Designing a minibinder against a Nosema ubiquitinyl hydrolase

A tyrosine on one helix of ubiquitinyl hydrolase 1 from Nosema is the landmark of this site: two helices of a 69-residue minibinder meet around it. Every structure and change in binding described here comes from computation, not experiment.

The target sequence is: MENKKEEQTYVSEKKKIVENRSYMDSKFKSRLDHTGIKYFREIARDGNCMYLAIGVQIVDKLQTNPDFKDKFNKTLEDLIEKFKSLKLEEFTYSDYMNTLKENMDVEIQKIDKYSWYEIVGLLRLITSTELRINKEMYLPYIPDITIEQYCKSQVDPFFVEAGYLEIGALVNILPIQIEVIDITEQTSNYSRMYGNEGEVISILHTPNHFEAVYY

The binder starts as: RRRRRRRARRRSRREERVLSRLFAMVIEILDESGDDDPDILTEAIKLFDDDPDEAFRILINIYHFFIIN

This is the structural model for those sequences.
């Protein structure tokens, strides 16, 4: 299915939901109205969108919460030892980490698309690392293949869509909680929190897509 | 008088840096593996100016395959 609306920048400026709801089916607009969300950013529909929505929210928090920035940077330093335990060479992760650090003070909608690709790459690598290191925790949710096979086909490649397993991995290894507001089905409560501690970020799940959202 | 070279689209410094480094890394990986598949690199080269997102997709997934494999 081809959407006539072309991609603008890879990640848009923050927009008011009420002024931009015309792009949604009326039933999804109704569900969204019940959530209390007021703002969103459009995210490219390229198969990276869950990681991109999470990445956008992380960068927003790095720019606005100094305590989170300190804790997140410490977590990145600790991640290096986990990458080494999987025998990853320094060049595998260093460019991704440097790109995130270089963009911590850049306005979200002005961050270059290829910087976003590298930030997505970092998040995919972090996800893959968590899944591989703690595979016994995740194997029950992947019954037909090994963790290594799952990562090679579903996590490591760019432009492959992600889901709730990847969200679970990210909240276990990063100092974040992720609120997923899922309006794909009618329900009494559209919000579900993943993770037990850390900074809360919010993403919206619509059919085949994720976006960064704000109250 | 010379014809002005036409750009298909504007390219950011970051885009050029990312793609150029990725090209260099993939070339080195393929040389070390002994894989002599010029068709895949030739495809990415042809796309570099006209569809850099597709060039990125080709190169990054080759890189990922060898890095984590």
């Amino acid at each position: 299915m081809e959407n006539k609306k072309e991609e603008q920048t890879y990640v848009s400026e923050k927009k008011k939901i009420v002024e931009n709801r015309s792009y949604m089916d009326s039933k999804f607009k109704s569900r969204l109205d019940h959530t209390g969300i007021k703002y969103f950013r459009e995210i490219a529909r390229d198969g990276n969108c869950m990681y991109l929505a999470i990445g956008v929210q992380i960068v927003d928090k790095l720019q606005t919460n100094p305590d989170f920035k300190d804790k997140f940077n410490k977590t990145l330093e600790d991640l290096i030892e986990k990458f080494k335990s999987l025998k990853l060479e320094e060049f595998t992760y260093s460019d991704y980490m440097n790109t995130l650090k270089e963009n911590m003070d850049v306005e979200i909608q002005k961050i270059d698309k290829y910087s976003w690709y590298e930030i997505v790459g970092l998040l995919r690598l972090i996800t893959s690392t968590e899944l591989r290191i703690n595979k016994e925790m995740y194997l029950p949710y992947i019954p037909d293949i090994t963790i290594e096979q799952y990562c090679k086909s579903q996590v490591d490649p760019f432009f492959v869509e992600a889901g709730y397993l990847e969200i679970g991995a990210l909240v276990n290894i990063l100092p974040i909680q992720i609120e997923v507001i899922d309006i794909t089905e009618q329900t009494s409560n559209y919000s579900r929190m993943y993770g037990n501690e850390g900074e809360v970020i919010s993403i919206l799940h619509t059919p085949n897509h994720f976006e960064a959202v704000y109250y | 008088r010379r014809r002005r070279r036409r750009r298909a689209r504007r390219r950011s410094r970051r885009e050029e840096r990312v793609l150029s480094r990725l090209f260099a890394m993939v070339i080195e990986i393929l040389d070390e593996s002994g894989d002599d598949d010029p068709d895949i690199l030739t495809e990415a080269i042809k796309l570099f100016d006209d569809d850099p997102d597709e060039a990125f997709r080709i190169l990054i997934n080759i890189y990922h395959f060898f890095i984590i494999n």

That tyrosine is the target's Tyr114, and the binder's first and third helices are the ones facing it. Below, residues numbered up to 69 are the binder's, and all higher numbers are the target's. Each variant is built on, and compared with, the incumbent, the best design so far.

How is predicted binding affected by E15A with H64Q? Negatively. Ala15, in the first helix, still touches Tyr114. In the third helix, Gln64 stays against Phe158 but trades histidine's hydrogen bond to the Asp156 backbone for one to Tyr96. That trade may be the cost, though neither swap is isolated.

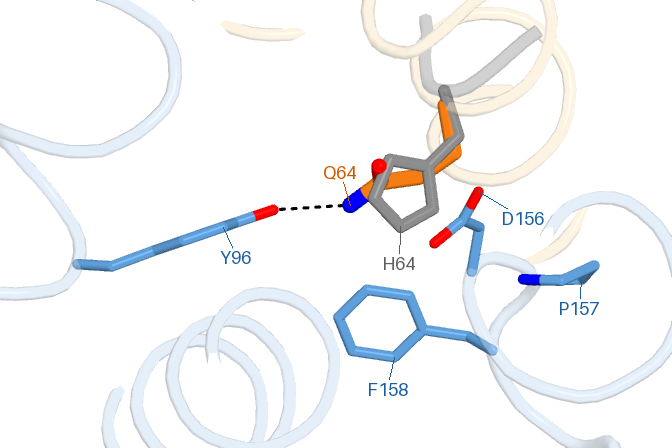
H64Q near the target's Tyr96, Asp156 and Phe158, with the old side chain gray, the new one orange and target residues blue. In every panel, a dashed line is a polar contact in that particular model; the text goes by what most predictions agree on, which may be fewer bonds.

Would I68F disrupt binding? No, it is predicted to enhance it greatly. Ile68, in the binder's tail, touches only Asp156. Phenylalanine keeps that contact and reaches Leu86, Leu88, Leu125, Ser128 and Arg132, apparently filling a leucine-lined pocket that isoleucine leaves vacant. This variant becomes the incumbent.

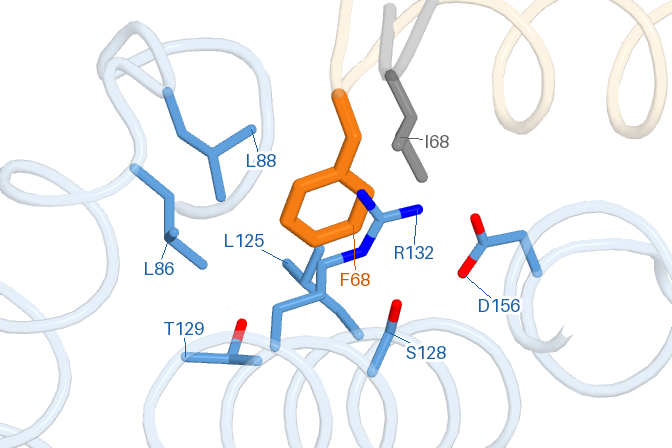
I68F among the target's Leu86, Leu88, Leu125, Ser128, Arg132 and Asp156.

Imagine a version differing from the incumbent only by F56L and I67L. How would its affinity compare? It is predicted to be far lower. Phe56, in the third helix, nestles among Tyr114, Tyr117, Phe158 and Phe159, whereas leucine reaches only the tyrosines. The backbone hydrogen bonds from Pro52 and Asp53 to Tyr114 also vanish. Leu67 still meets Thr92, so the missing ring is the likelier cause.

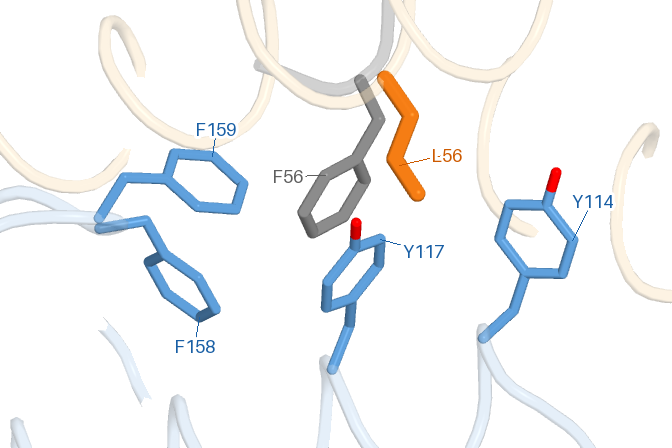
F56L beside the target's Tyr114, Tyr117, Phe158 and Phe159.

Is the variant with S12R and R17I a poorer binder? No, it is modelled as equivalent. Ser12's hydrogen bond to Asp112 disappears, and neither new residue in the first helix engages the target steadily. That bond seems dispensable, and the incumbent stays.

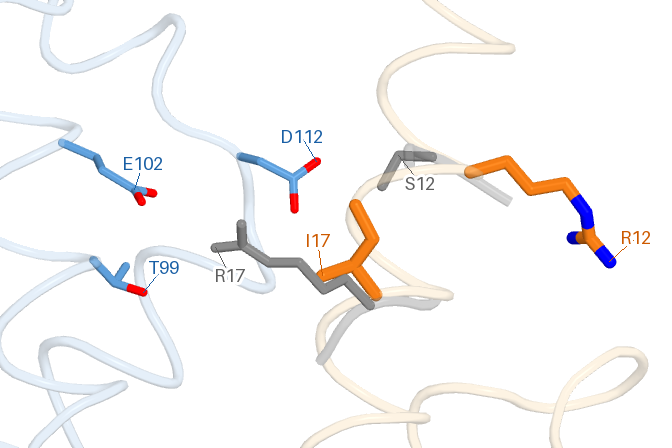
S12R and R17I with the target's Thr99, Glu102 and Asp112.

What does N61W do to predicted binding? It weakens it sharply. Asn61, in the third helix, rests on Pro157 and hydrogen-bonds to the Phe158 backbone. Tryptophan loses the bond and only grazes Pro157, while Arg14 loses its links to Thr99 and Glu118. A small amide seems to suit this loop's backbone better than a bulky ring.

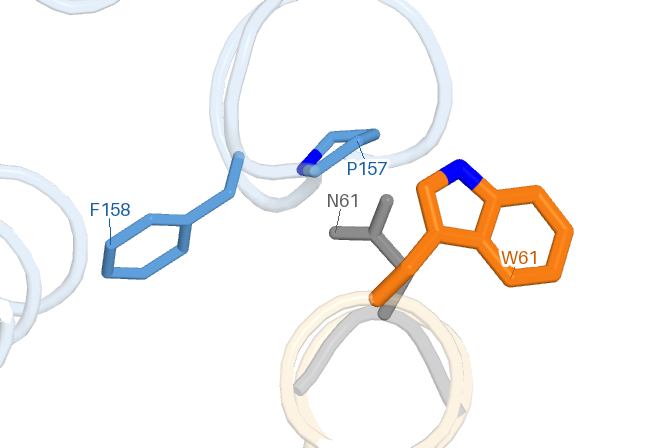
N61W next to the target's Pro157 and Phe158.

Would I60L disrupt binding? Yes, severely, in the prediction. Leucine keeps isoleucine's contact with Phe158 and even adds Tyr117, but Pro52 loses its backbone bond to Tyr114 and Ser12 its bond to Asp112. The local contacts don't explain so large a drop; perhaps the different branching shifts how the third helix sits.

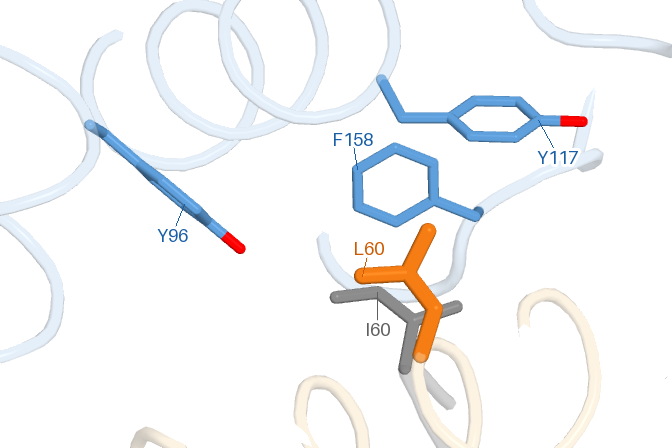
I60L near the target's Tyr96, Tyr117 and Phe158.

Suppose the incumbent takes A8E and Y63F. How would its affinity compare? It is predicted to be higher. Position 8 stays clear of the target either way. In the third helix, Tyr63 only brushes Phe91, Thr92 and Tyr96, while Phe63 settles against Phe91 and Thr92. Glu28 and Glu32 also come to rest on Phe91. Shedding the hydroxyl plausibly suits this nonpolar patch, though the swaps are not separated. Both pass into the new incumbent.

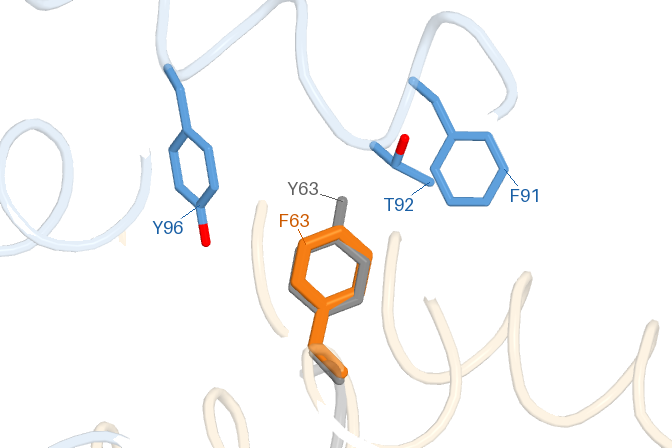
Y63F beside the target's Phe91, Thr92 and Tyr96.

Is the variant with E28Y and N61Y a poorer binder? Yes, it is predicted to be. Tyr28, in the first helix, removes a negative charge near Glu89 and lies against Glu89 and Phe91. Tyr61 touches Pro157 and Phe159 but, like tryptophan, gives up the bond to the Phe158 backbone, which may outweigh the added packing.

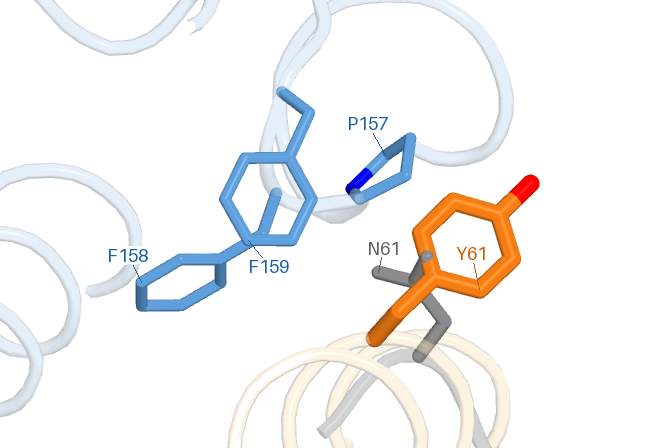
N61Y with the target's Pro157, Phe158 and Phe159.

How is predicted binding affected by L19N with N61Y? Very negatively. Leu19, in the first helix, only skims Tyr114, and Asn61 holds the Phe158 backbone. The variant cannot be placed reliably on the target, so its contacts are unknown and the blame cannot be divided.

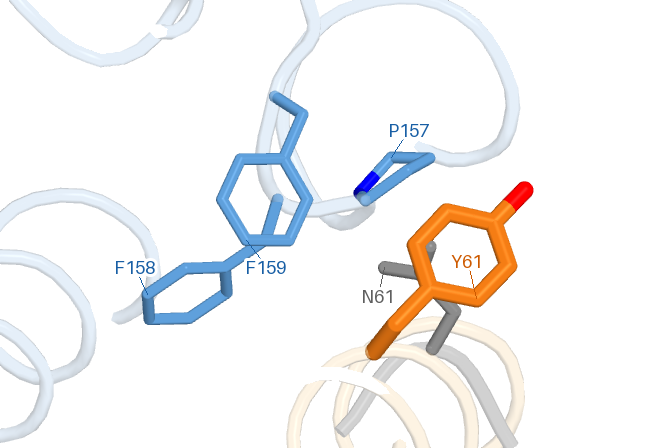
N61Y and the target's Pro157, Phe158 and Phe159.

Would E32D with D53E disrupt binding? No, modelled binding looks undisturbed. The shorter Asp32 leaves Phe91 but remains near the like-charged Glu89. Glu53, in the third helix, keeps the salt bridge to Lys113 and hydrogen-bonds to Tyr117 instead of Tyr114. Either acid seems to serve there, and the incumbent stays.

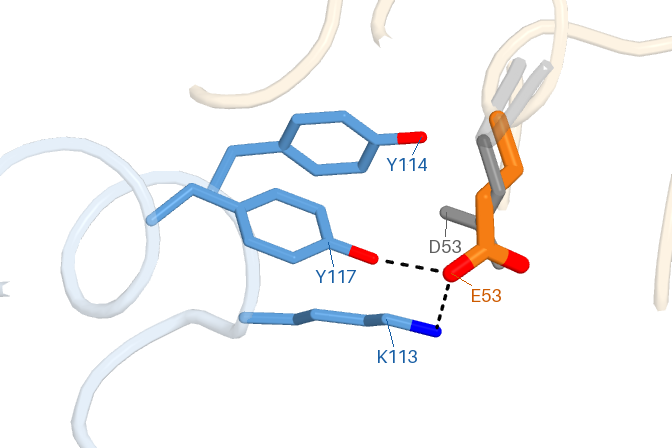
D53E near the target's Lys113, Tyr114 and Tyr117.

Imagine changing only P52W. How would affinity compare? It is computed to be lower. Pro52, early in the third helix, accepts a backbone hydrogen bond from Tyr114. Tryptophan loses it and makes only glancing contact, suggesting that compact, rigid proline positions the backbone better.

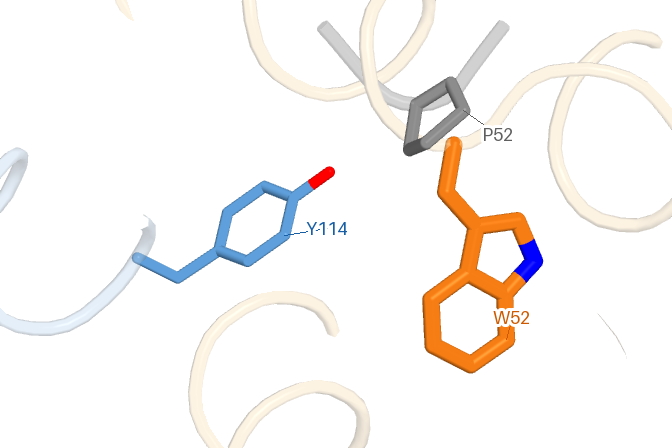
P52W beside the target's Tyr114.

Is the F56V variant a poorer binder? Yes, by prediction. Valine holds on to Tyr114 and Tyr117 but falls short of Phe158 and Phe159. As a lone swap, it supports the idea that position 56 needs to span the whole aromatic cluster.

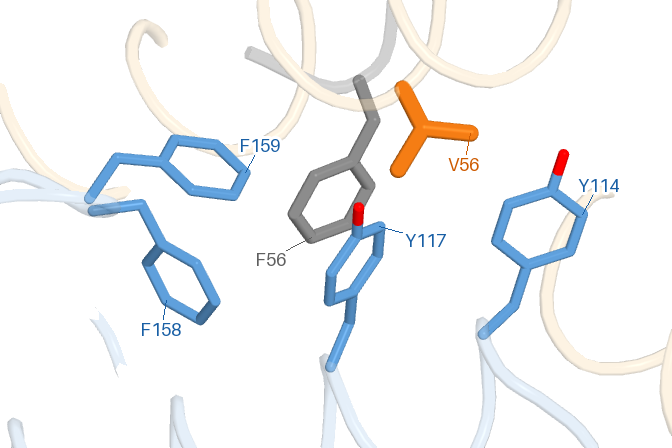
F56V among the target's Tyr114, Tyr117, Phe158 and Phe159.

How does predicted binding respond to R21K with F56M? It weakens. In the first helix, Lys21 keeps arginine's salt bridge to Asp95 but drops the one to Glu118. Met56, though long and flexible, also misses Phe158 and Phe159. Either loss could contribute.

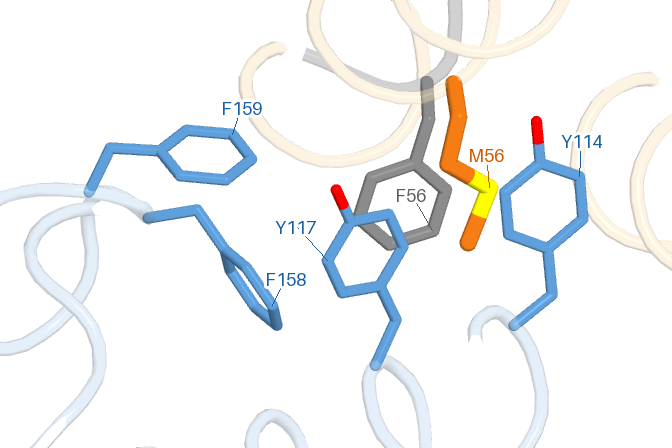
F56M with the target's Tyr114, Tyr117, Phe158 and Phe159.

Would R17A disrupt binding? No, the prediction hardly moves. Neither arginine nor alanine makes lasting contact with the target, so there seems little to lose or gain, and the incumbent stays.

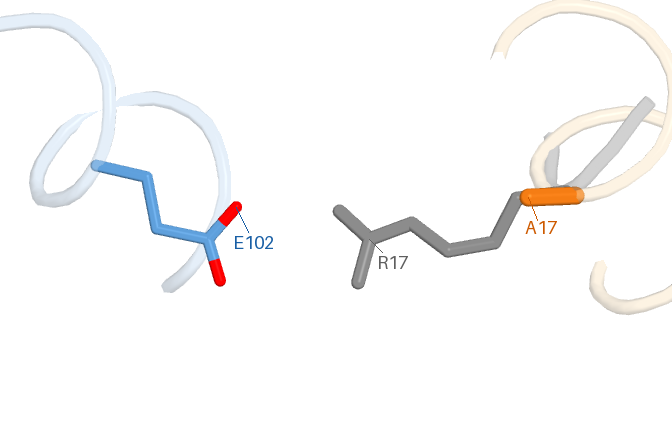
R17A with the target's Glu102.

Picture the incumbent with E8R and F56V. How would its affinity compare? It is expected to be lower. Position 8 remains out of contact despite the reversed charge, and Val56 again lets go of Phe158 and Phe159. The valine alone could account for the result.

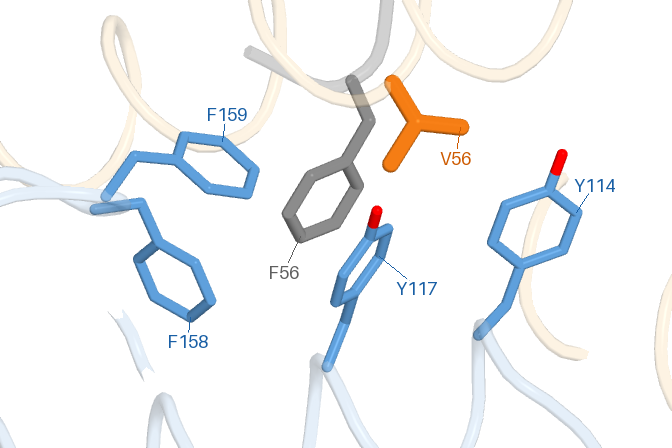
F56V next to the target's Tyr114, Tyr117, Phe158 and Phe159.

Is the variant with R17E and M25Y a poorer binder? No, it is predicted to be equivalent. Position 17 still has no stable partner. Tyr25, in the first helix, keeps methionine's contact with Phe91 and adds a hydrogen bond to Asp95, but Glu28 and Glu32 slip off Phe91. Gains and losses may cancel, and the incumbent stays.

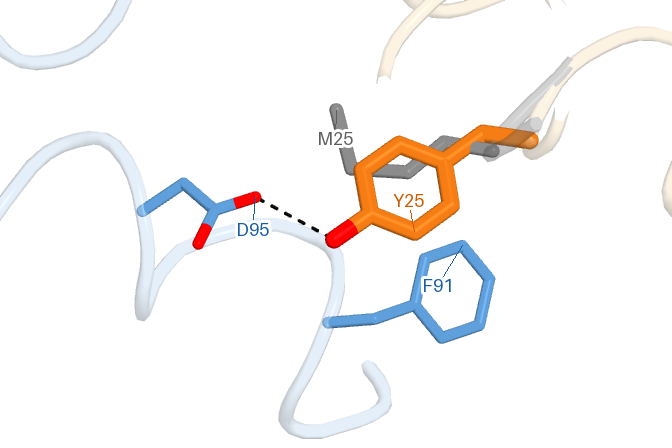
M25Y near the target's Phe91 and Asp95.

How is predicted binding affected by E15A with M25K? Positively. Ala15 touches Tyr114 as glutamate does. Lys25 lies against Phe91 like methionine, and its charged tip adds a salt bridge to Asp95. That pairing of carbon chain and charge is the likelier source of the gain, though neither swap is tested alone. Both join the incumbent.

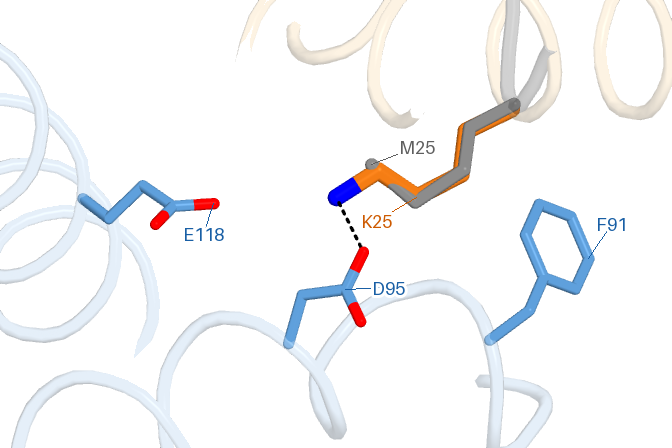
M25K with the target's Phe91, Asp95 and Glu118.

Would E28R with D31V disrupt binding? No, it looks unchanged in the prediction. Arg28 stays on Phe91 and turns a like-charge encounter with Glu89 into a salt bridge, while position 31 remains off the interface. The contacts don't explain why this brings no gain, and the incumbent stays.

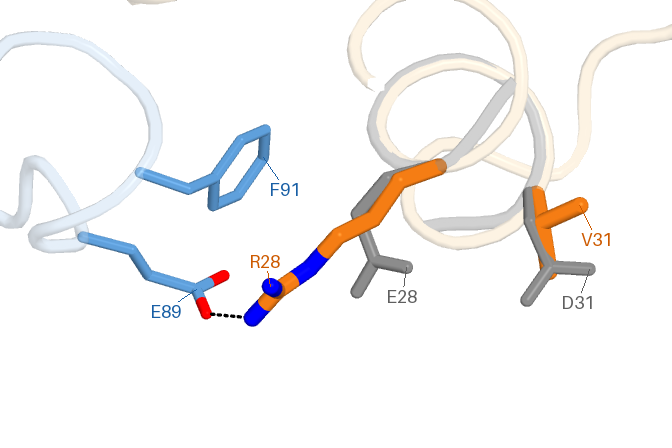
E28R and D31V with the target's Glu89 and Phe91.

The best design overall carries A8E, E15A, M25K, Y63F and I68F. It is predicted to bind far better than the starting design, with a confidently modelled interface.

Its sequence is: RRRRRRRERRRSRRAERVLSRLFAKVIEILDESGDDDPDILTEAIKLFDDDPDEAFRILINIFHFFIFN

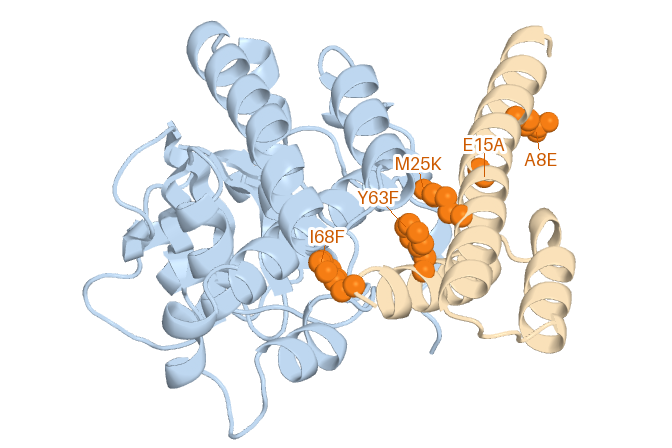
The whole final complex, with the target pale blue, the binder pale orange and side chains that differ from the start as orange spheres.

What, then, does this target want? The predictions favor a binder anchored by aromatic rings along its third helix and tail: Phe56 spanning Tyr114, Tyr117, Phe158 and Phe159, Phe68 in the pocket by Leu86, Leu88 and Leu125, and probably Phe63 against Phe91 and Thr92. Around them they favor isoleucine at 60 against Phe158, an acid at 53 facing Lys113, and residues that hydrogen-bond precisely: Pro52 to Tyr114, Asn61 to the Phe158 backbone and, less certainly, His64 to the Asp156 backbone.

On the first helix, the favored design meets the target's acids with positive side chains: Arg14 at Glu102, Arg21 at Glu118 and Lys25 at Asp95. Position 17 tolerates varied side chains, and a salt bridge from position 28 brings no evident benefit. The predictions argue against nonaromatic replacements at 56, bulky rings at 52 or 61, and even the seemingly mild change to leucine at 60.